Side-chain swaps in a minibinder against a dihydrodipicolinate synthase family protein

The target was a bacterial dihydrodipicolinate synthase family protein.

Target sequence: MIQGVLIPLITPFDEKERVDEAMLRKLVDFYAQASVQGLFVLGSSGQGPAMAVEERKRAAGIALDQARSRLPVIIHVGTADAESTTELARHAAEKGADAVAVVPPYYYSDHTEYEIISHYRSVAAAVPLPIFIYENPKYSGISIPPEMALRMKQEIPTIRGIKVAYGAGALLEYVRLFPPDVSVFTGNCDLFGLVPFGLAGMINPPTSFVPELCVELWRSLHERKYDKAAEAQRRVNTATRLVGAALRRYGRVALTEVFRMRGFAIKRFPKWDTKPMPDDARATLHRELRDAGLLPEG

Starting minibinder: MRPSRRELARFIAQYVRNVVENSDDDPEDRELRKKVIEFARELDDDDDFSDDDFERLMELRAEFLRRRDERNGDDDF

Predicted starting complex, target first:
């Protein structure tokens, strides 16, 4: 079963807004070498919904080829319609994905439960892969409360996971209701507070630049070295706070700047037109991350 | 392998005391934090606490973490 630190992999683009294959391969290698527990590809951070179907296929194929059984890969295949979603799911299966993730069919926030289940049933009919529900109402307009998620699992036995955007209390209701073959992931960085209660792991964008620290936290919790885990969690919290604040204020370009600080010459991210971070804000963030020990020396 | 309820109570005290960032500016947060730690320690010391006691601890924990999450904002990008 997939568990642990799953990286929400960004998709680097070239100057023409096309997937930058060389940089994407470097990022996959970075995470494989850091021994993260998996990749969550073409989600919100991966900008899958902002990309054409053929470009999503290209990015998925590159990520899967580069990962080559070194770590599990979940390909997010969700779109607003079942035809495109199943096309992407079949491609992910053909390329050797370990699972697919599907956001509820977005834009139309008035979908009924039957329509949402039918969307997921179409994916289950198209591929034999494990399916992850990607629950994030701020992006889809659709909430999937714990009892609804359980009904979805009952209707679709190949559902094996869910990523939930809710806070800590709501997350544990999913853990309590689901059978043991369904893994619950949070977008939050709070592994220490949740893993002992049965959380499977995290998919946290602001800490994707420090996978080494995230893996240290995961390992320490699994080894029940709680003093070490508490220290690692405090550092993860600092990374999330600093990078999260920059993301909220300046947009997704803050991730570009942070990966550049880690030595990745990202040409373009996000895909859409954006302003760079102001020079003084970037310098301040750089200094804060270095002062917190969250960037390599030198 | 899942920890016992007693182990979870001990864990909650350690977690809230040592790991969770707090706002020192809000007296209600400070009081709730104190309540969670004290009650969790009380249950850890008790050989025979009830299911109701544990559920009350979990409610206090959830309320404390809900307030933290509201302060910290959504970091799921």
């Amino acid at each position: 079963m997939i568990q642990g630190v799953l990286i929400p992999l960004i998709t680097p683009f070239d100057e023409k807004e096309r997937v930058d294959e060389a940089m994407l391969r470097k990022l996959v290698d970075f995470y494989a070498q850091a021994s993260v527990q998996g990749l969550f590809v073409l989600g919100s951070s991966g900008q899958g919904p902002a990309m054409a179907v053929e470009e999503r296929k290209r990015a998925a194929g590159i990520a899967l080829d580069q990962a080559r059984s070194r770590l599990p890969v979940i390909i997010h295949v969700g779109t607003a319609d079942a035809e495109s979603t199943t096309e992407l799911a079949r491609h992910a299966a053909e390329k050797g994905a370990d699972a697919v993730a599907v956001v509820p069919p977005y834009y139309y926030s008035d979908h009924t439960e039957y329509e949402i289940i039918s969307h997921y049933r179409s994916v289950a009919a198209a591929v034999p892969l494990p399916i992850f529900i990607y629950e994030n109402p701020k992006y889809s307009g659709i909430s999937i409360p714990p009892e609804m998620a359980l009904r979805m699992k009952q209707e679709i036995p190949t559902i094996r996971g869910i990523k939930v955007a809710y806070g800590a209390g709501a997350l544990l209701e999913y853990v309590r209701l689901f059978p043991p073959d369904v893994s619950v992931f949070t977008g939050n960085c709070d592994l220490f507070g949740l893993v002992p209660f049965g959380l499977a792991g995290m998919i946290n964008p602001p800490t994707s630049f420090v996978p080494e620290l995230c893996v240290e936290l995961w390992r320490s919790l699994h080894e029940r070295k709680y003093d070490k885990a508490a220290e690692a969690q405090r550092r993860v919290n600092t990374a999330t706070r600093l990078v999260g604040a920059a993301l909220r204020r300046y947009g997704r370009v803050a991730l570009t700047e942070v990966f550049r600080m880690r030595g990745f010459a990202i040409k373009r991210f996000p895909k859409w037109d954006t302003k760079p971070m102001p020079d003084d804000a970037r310098a301040t963030l750089h200094r804060e991350l270095r002062d917190a020990g969250l960037l390599p020396e030198g | 392998m899942r920890p016992s309820r007693r182990e979870l109570a001990r864990f909650i005290a350690q977690y809230v005391r040592n790991v969770v960032e707090n706002s020192d500016d809000d007296p209600e947060d400070r009081e709730l934090r104190k309540k969670v730690i004290e009650f969790a320690r009380e249950l850890d010391d008790d050989d025979d606490f009830s299911d109701d006691d544990f559920e009350r601890l979990m409610e206090l924990r959830a309320e404390f973490l809900r307030r933290r999450d509201e302060r910290n904002g959504d970091d799921d990008f």

All structures and binding outcomes described here were predicted by computation, and none was measured in an assay.

In the R61Y variant, the predicted interaction with the target was strengthened. In helix 3, both residues hydrogen-bonded to the target's G193 backbone and lay against F197, but tyrosine also reached L172, suggesting that a ring covered this nonpolar patch better. Binder E55 also gained a salt bridge to target R176. This variant became the baseline.

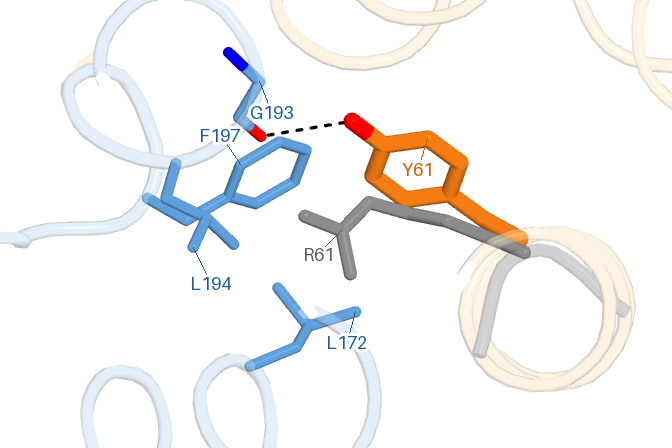
R61Y near target L172, G193 and F197, with the old side chain gray, the new one orange and target residues blue. Each close-up shows one of several predicted models, with close polar atoms joined by dashes; the text counts only contacts that most of the models share.

The M58G/L65G variant was likely to bind far less avidly than the baseline. In helix 3, M58 had covered target L172, R176 and F197, and L65 had covered A168 and G169. With two glycines, the binder could not be placed reliably. Lost packing or a destabilized helix could explain this, and neither swap was isolated.

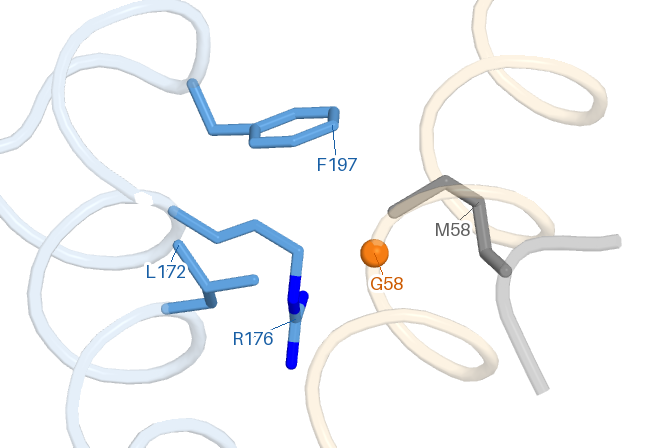
M58G beside target L172, R176 and F197.

The computed effect of Y15R on binding was detrimental. In helix 1, arginine replaced a hydrogen bond to target D190 with a salt bridge and still touched F192 and G193, but binder N18 and V19 lost contacts. The added charge apparently could not substitute for an aromatic ring.

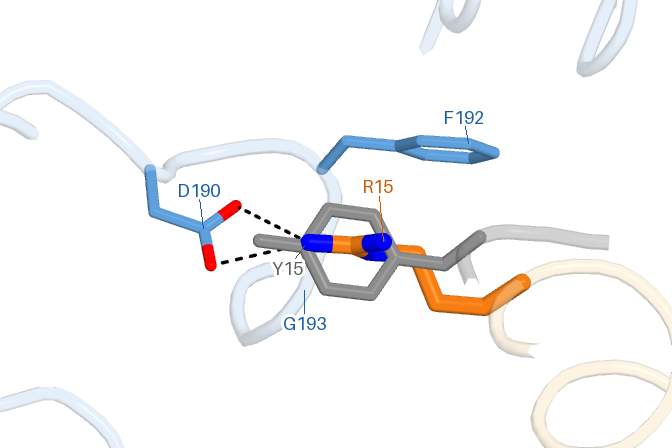
Y15R beside target D190, F192 and G193.

The modelled interface after R66M and F77W was plausibly as stable as before. Methionine in helix 3 settled against target G169, which arginine had only grazed. The terminal tryptophan retained target P205, P206, G244 and L247, lost R248, and exchanged a backbone hydrogen bond to Y139 for bonds to N136 and K163. Binder D76 lost its salt bridge to target K163. Gains may have balanced losses, and neither swap was kept.

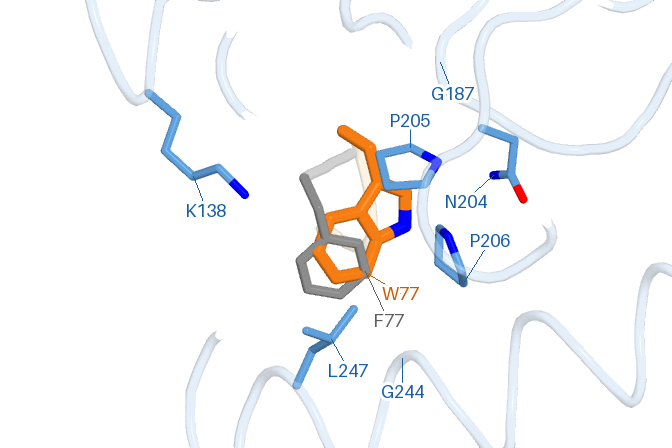
F77W among target P205, P206, G244 and L247.

In the P3E/N18M variant, the computed interaction was stronger. In the N-terminal loop, glutamate kept proline's contact with target P196 and added a main-chain hydrogen bond to it, which proline cannot donate, plus a salt bridge to R224. In helix 1, methionine traded a backbone hydrogen bond to target R234 for nonpolar contact with F192 and A230. Binder M1 also engaged target V195, P196 and G198. Both swaps entered the baseline, their separate contributions unknown.

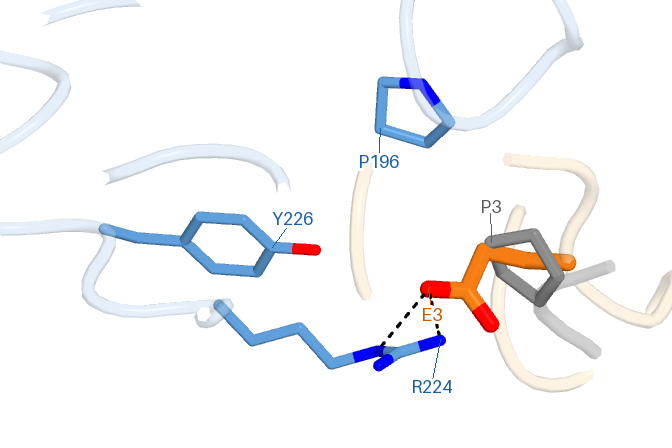
P3E beside target P196, R224 and Y226.

The M1Y variant was expected to bind less avidly than the baseline. Methionine had nestled among target V195, P196, L221, H222 and R224, with a main-chain hydrogen bond to G198. Tyrosine found no lasting contact, and binder R2 and E3 lost contacts too, suggesting that the rigid ring fitted poorly where a flexible chain had lain.

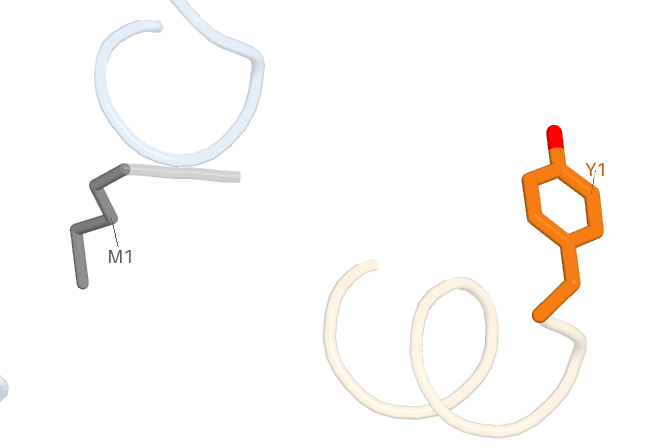
M1Y, with the old binder overlaid on the new pose and no target residue close enough to draw.

The predicted effect of F54Y with D69E, both in helix 3, was unfavorable. Position 54 stayed peripheral, brushing target F197 instead of R176. Aspartate had hydrogen-bonded to the target backbone at A168 and G169, whereas glutamate bonded at G167 and A168. The shorter acid may have matched that backbone better, but F54Y could also have been responsible.

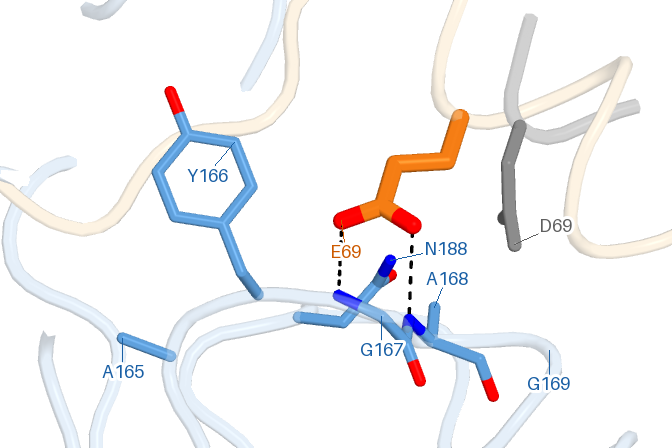
D69E beside target G167, A168 and G169.

After M18Q, the modelled interface was plausibly less stable. Glutamine gave up methionine's packing against target F192 and A230 for hydrogen bonds to D227 and R234, and binder E21 lost its salt bridge to target R234. The new polar bonds, which compete with water, probably did not repay these losses.

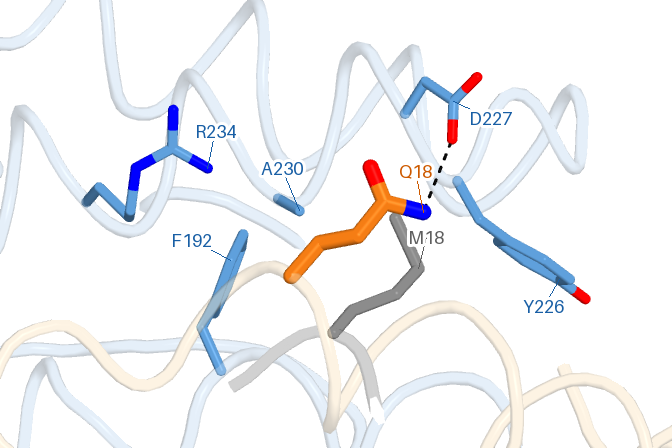
M18Q among target F192, D227, A230 and R234.

In the Q14R variant, the predicted interaction was greatly weakened. Glutamine in helix 1 had only skimmed target Y226, and arginine held no consistent contact. The binder shifted, bringing its Y15 onto target P196 and F197 while its M1 lost target V195, P196 and G198. The sparse contacts at position 14 did not explain the shift.

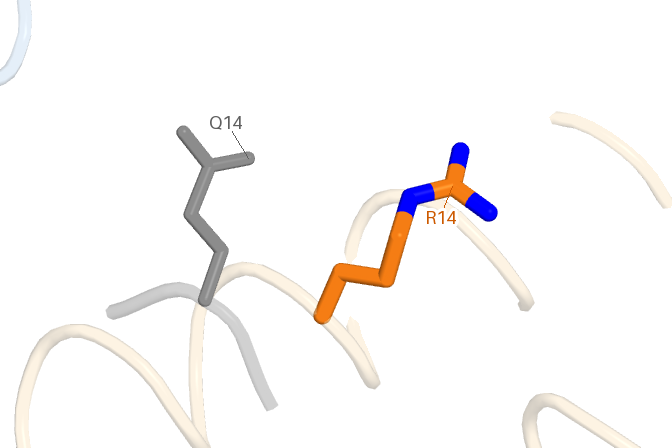
Q14R, with the old binder overlaid on the new pose and no target residue within drawing range.

The Y61N variant was likely to bind much less avidly than the baseline. Tyrosine had rested on target F197 and hydrogen-bonded to the G193 backbone, whereas asparagine yielded no dependable binding geometry. It was presumably too short to make the contacts that both tyrosine and arginine had managed.

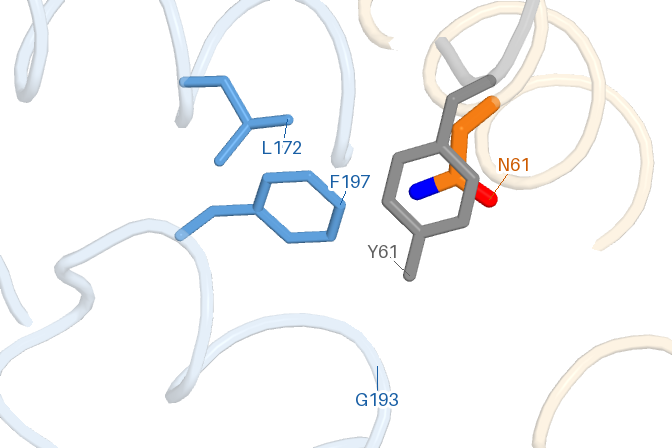
Y61N beside target L172, G193 and F197.

The computed effect of L8Q on binding was favorable. Leucine in helix 1 had leaned on target P196 and F197. Glutamine kept the latter contact and hydrogen-bonded to the P196 backbone, while binder R2 gained contact with target F197. An amide probably suited this spot because it could satisfy a backbone carbonyl amid nonpolar side chains. The swap joined the baseline.

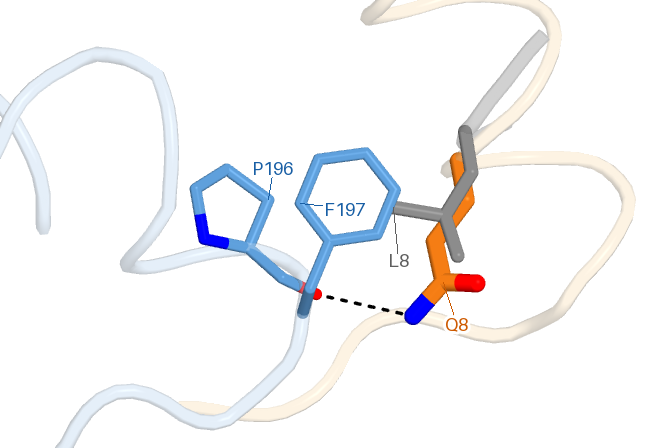
L8Q beside target P196 and F197.

The modelled interface after R66Y was about as stable as before. Tyrosine lay against target G169 and A170, where arginine had scarcely reached G169, and binder D76 lost its salt bridge to target K163. Extra packing here again brought no net benefit, and the baseline was unchanged.

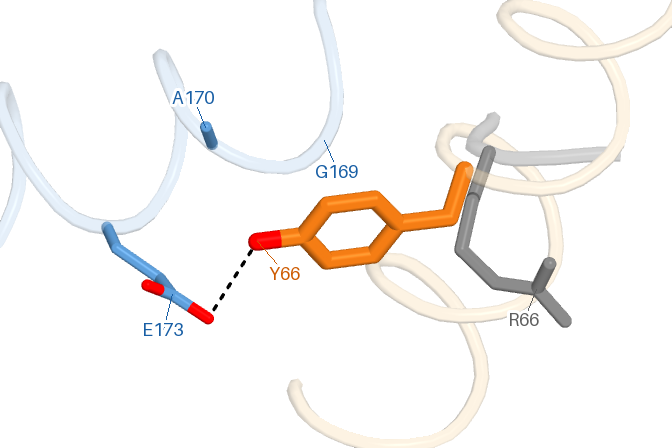
R66Y beside target G169, A170 and E173.

In the Q8L/Y61L variant, the predicted interaction was severely weakened. The leucines lost the hydrogen bonds to the target backbone at P196 and G193, and both left F197 as the binder moved. L8 still touched target P196, but L61 had no stable partner. Since earlier baselines had tolerated L8, Y61L was the likelier main cause, although it was not tested alone.

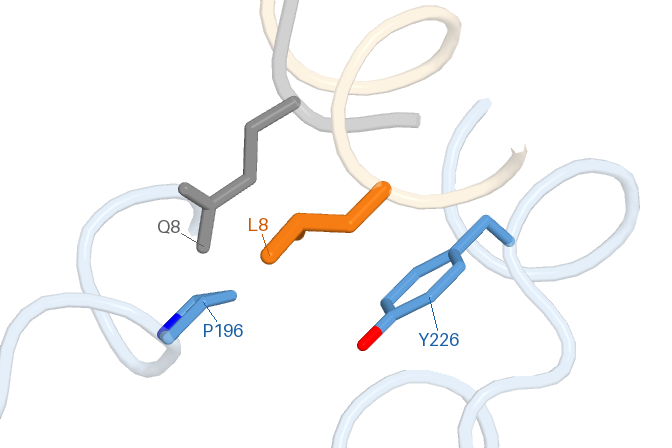
Q8L near target P196 and Y226, with the old binder overlaid on the new pose.

The F11V/Q14I variant was expected to bind about as well as the baseline. In helix 1, valine retained phenylalanine's contacts with target F192, P196 and Y226 but lost G193 and F197. Isoleucine pressed against target F192 and Y226, improving on glutamine's glancing contact, and binder E7 gained a hydrogen bond to target Y226. The pair was not carried forward.

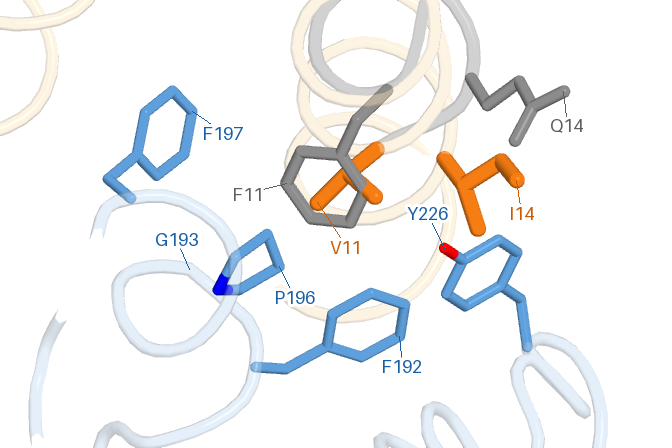
F11V and Q14I among target F192, P196, F197 and Y226.

The predicted effect of Q14I alone was detrimental. Isoleucine again met target F192 and Y226, while binder M18 moved from target Y226 and D227 to A230, and binder M1 lost target P196. The new packing may have come at its neighbors' expense. F11V thus appeared to have offset this cost in the paired variant, perhaps by making room.

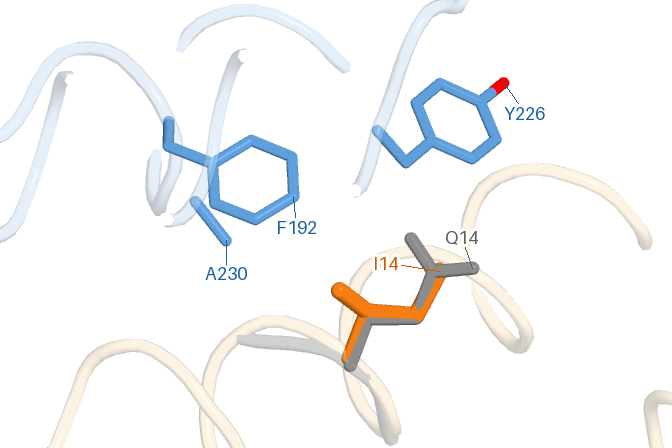
Q14I near target F192, Y226 and A230, with the old binder overlaid on the new pose.

After E3F, the computed interface was plausibly as stable as before. Phenylalanine preserved the main-chain hydrogen bond and packing with target P196, and replaced the R224 salt bridge with packing against R224 and Y226. Binder E7 took up a salt bridge to target R224, possibly compensating. The baseline kept E3.

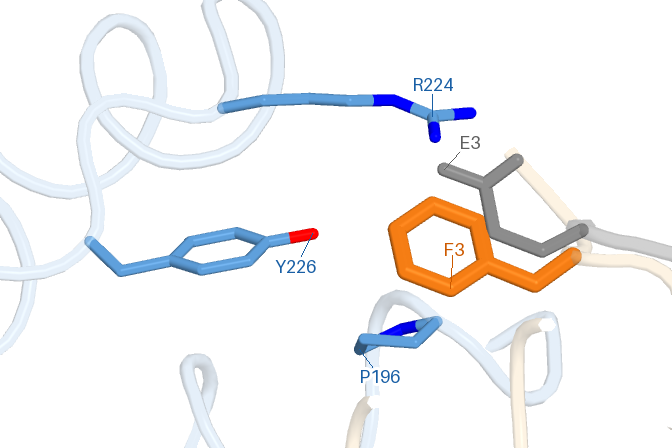
E3F beside target P196, R224 and Y226.

In the D74G variant, the predicted interaction was preserved. Aspartate in the C-terminal loop had made only marginal contact with target N188, and glycine made no persistent contact, so this side chain seemed dispensable. The swap was not adopted.

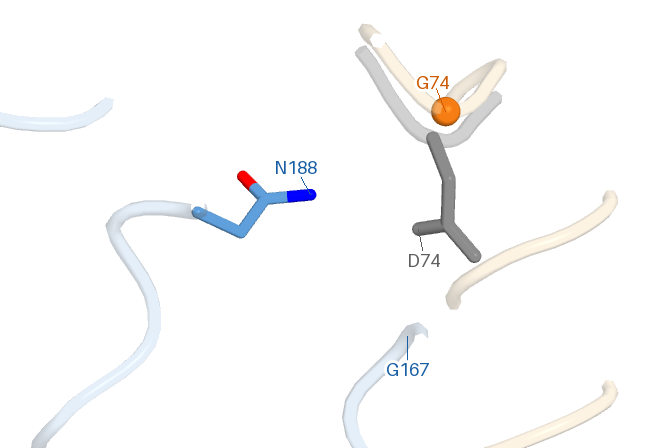
D74G near target G167 and N188.

The best design overall was the baseline established by L8Q. It carried P3E, L8Q, N18M and R61Y, had a confidently modelled interface, and was predicted to bind far better than the starting minibinder.

Final sequence: MRESRREQARFIAQYVRMVVENSDDDPEDRELRKKVIEFARELDDDDDFSDDDFERLMELYAEFLRRRDERNGDDDF

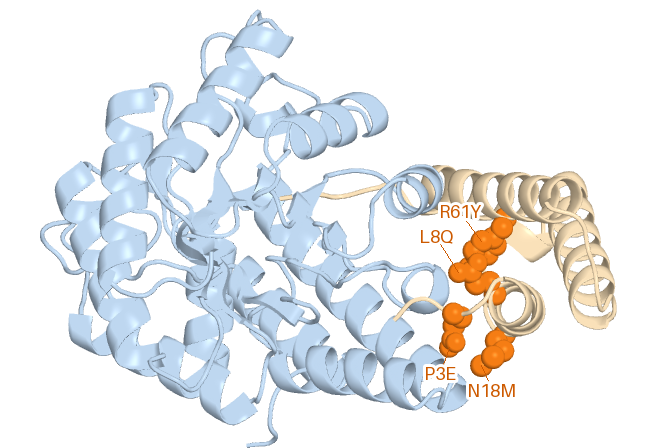
The final complex, with the target pale blue, the binder pale orange and side chains changed from the start as orange spheres.

Overall, the predictions favored covering the target's F192, G193, P196 and F197 patch while hydrogen-bonding to its backbone. On the binder, this meant tyrosine at 61, glutamine at 8, tyrosine rather than arginine at 15, and flexible, nonpolar methionines at 1 and 18. Position 3 accepted glutamate or phenylalanine, both with a main-chain bond to target P196. Paired swaps suggested retaining the nonpolar bulk of binder M58 and L65 and the short acid D69, whereas the changes tried at 66, 74 and 77 made little difference. The predictions disfavored asparagine and probably leucine at 61, glycines at 58 and 65 together, tyrosine at 1, glutamine at 18, and arginine or an unaccompanied isoleucine swap at 14.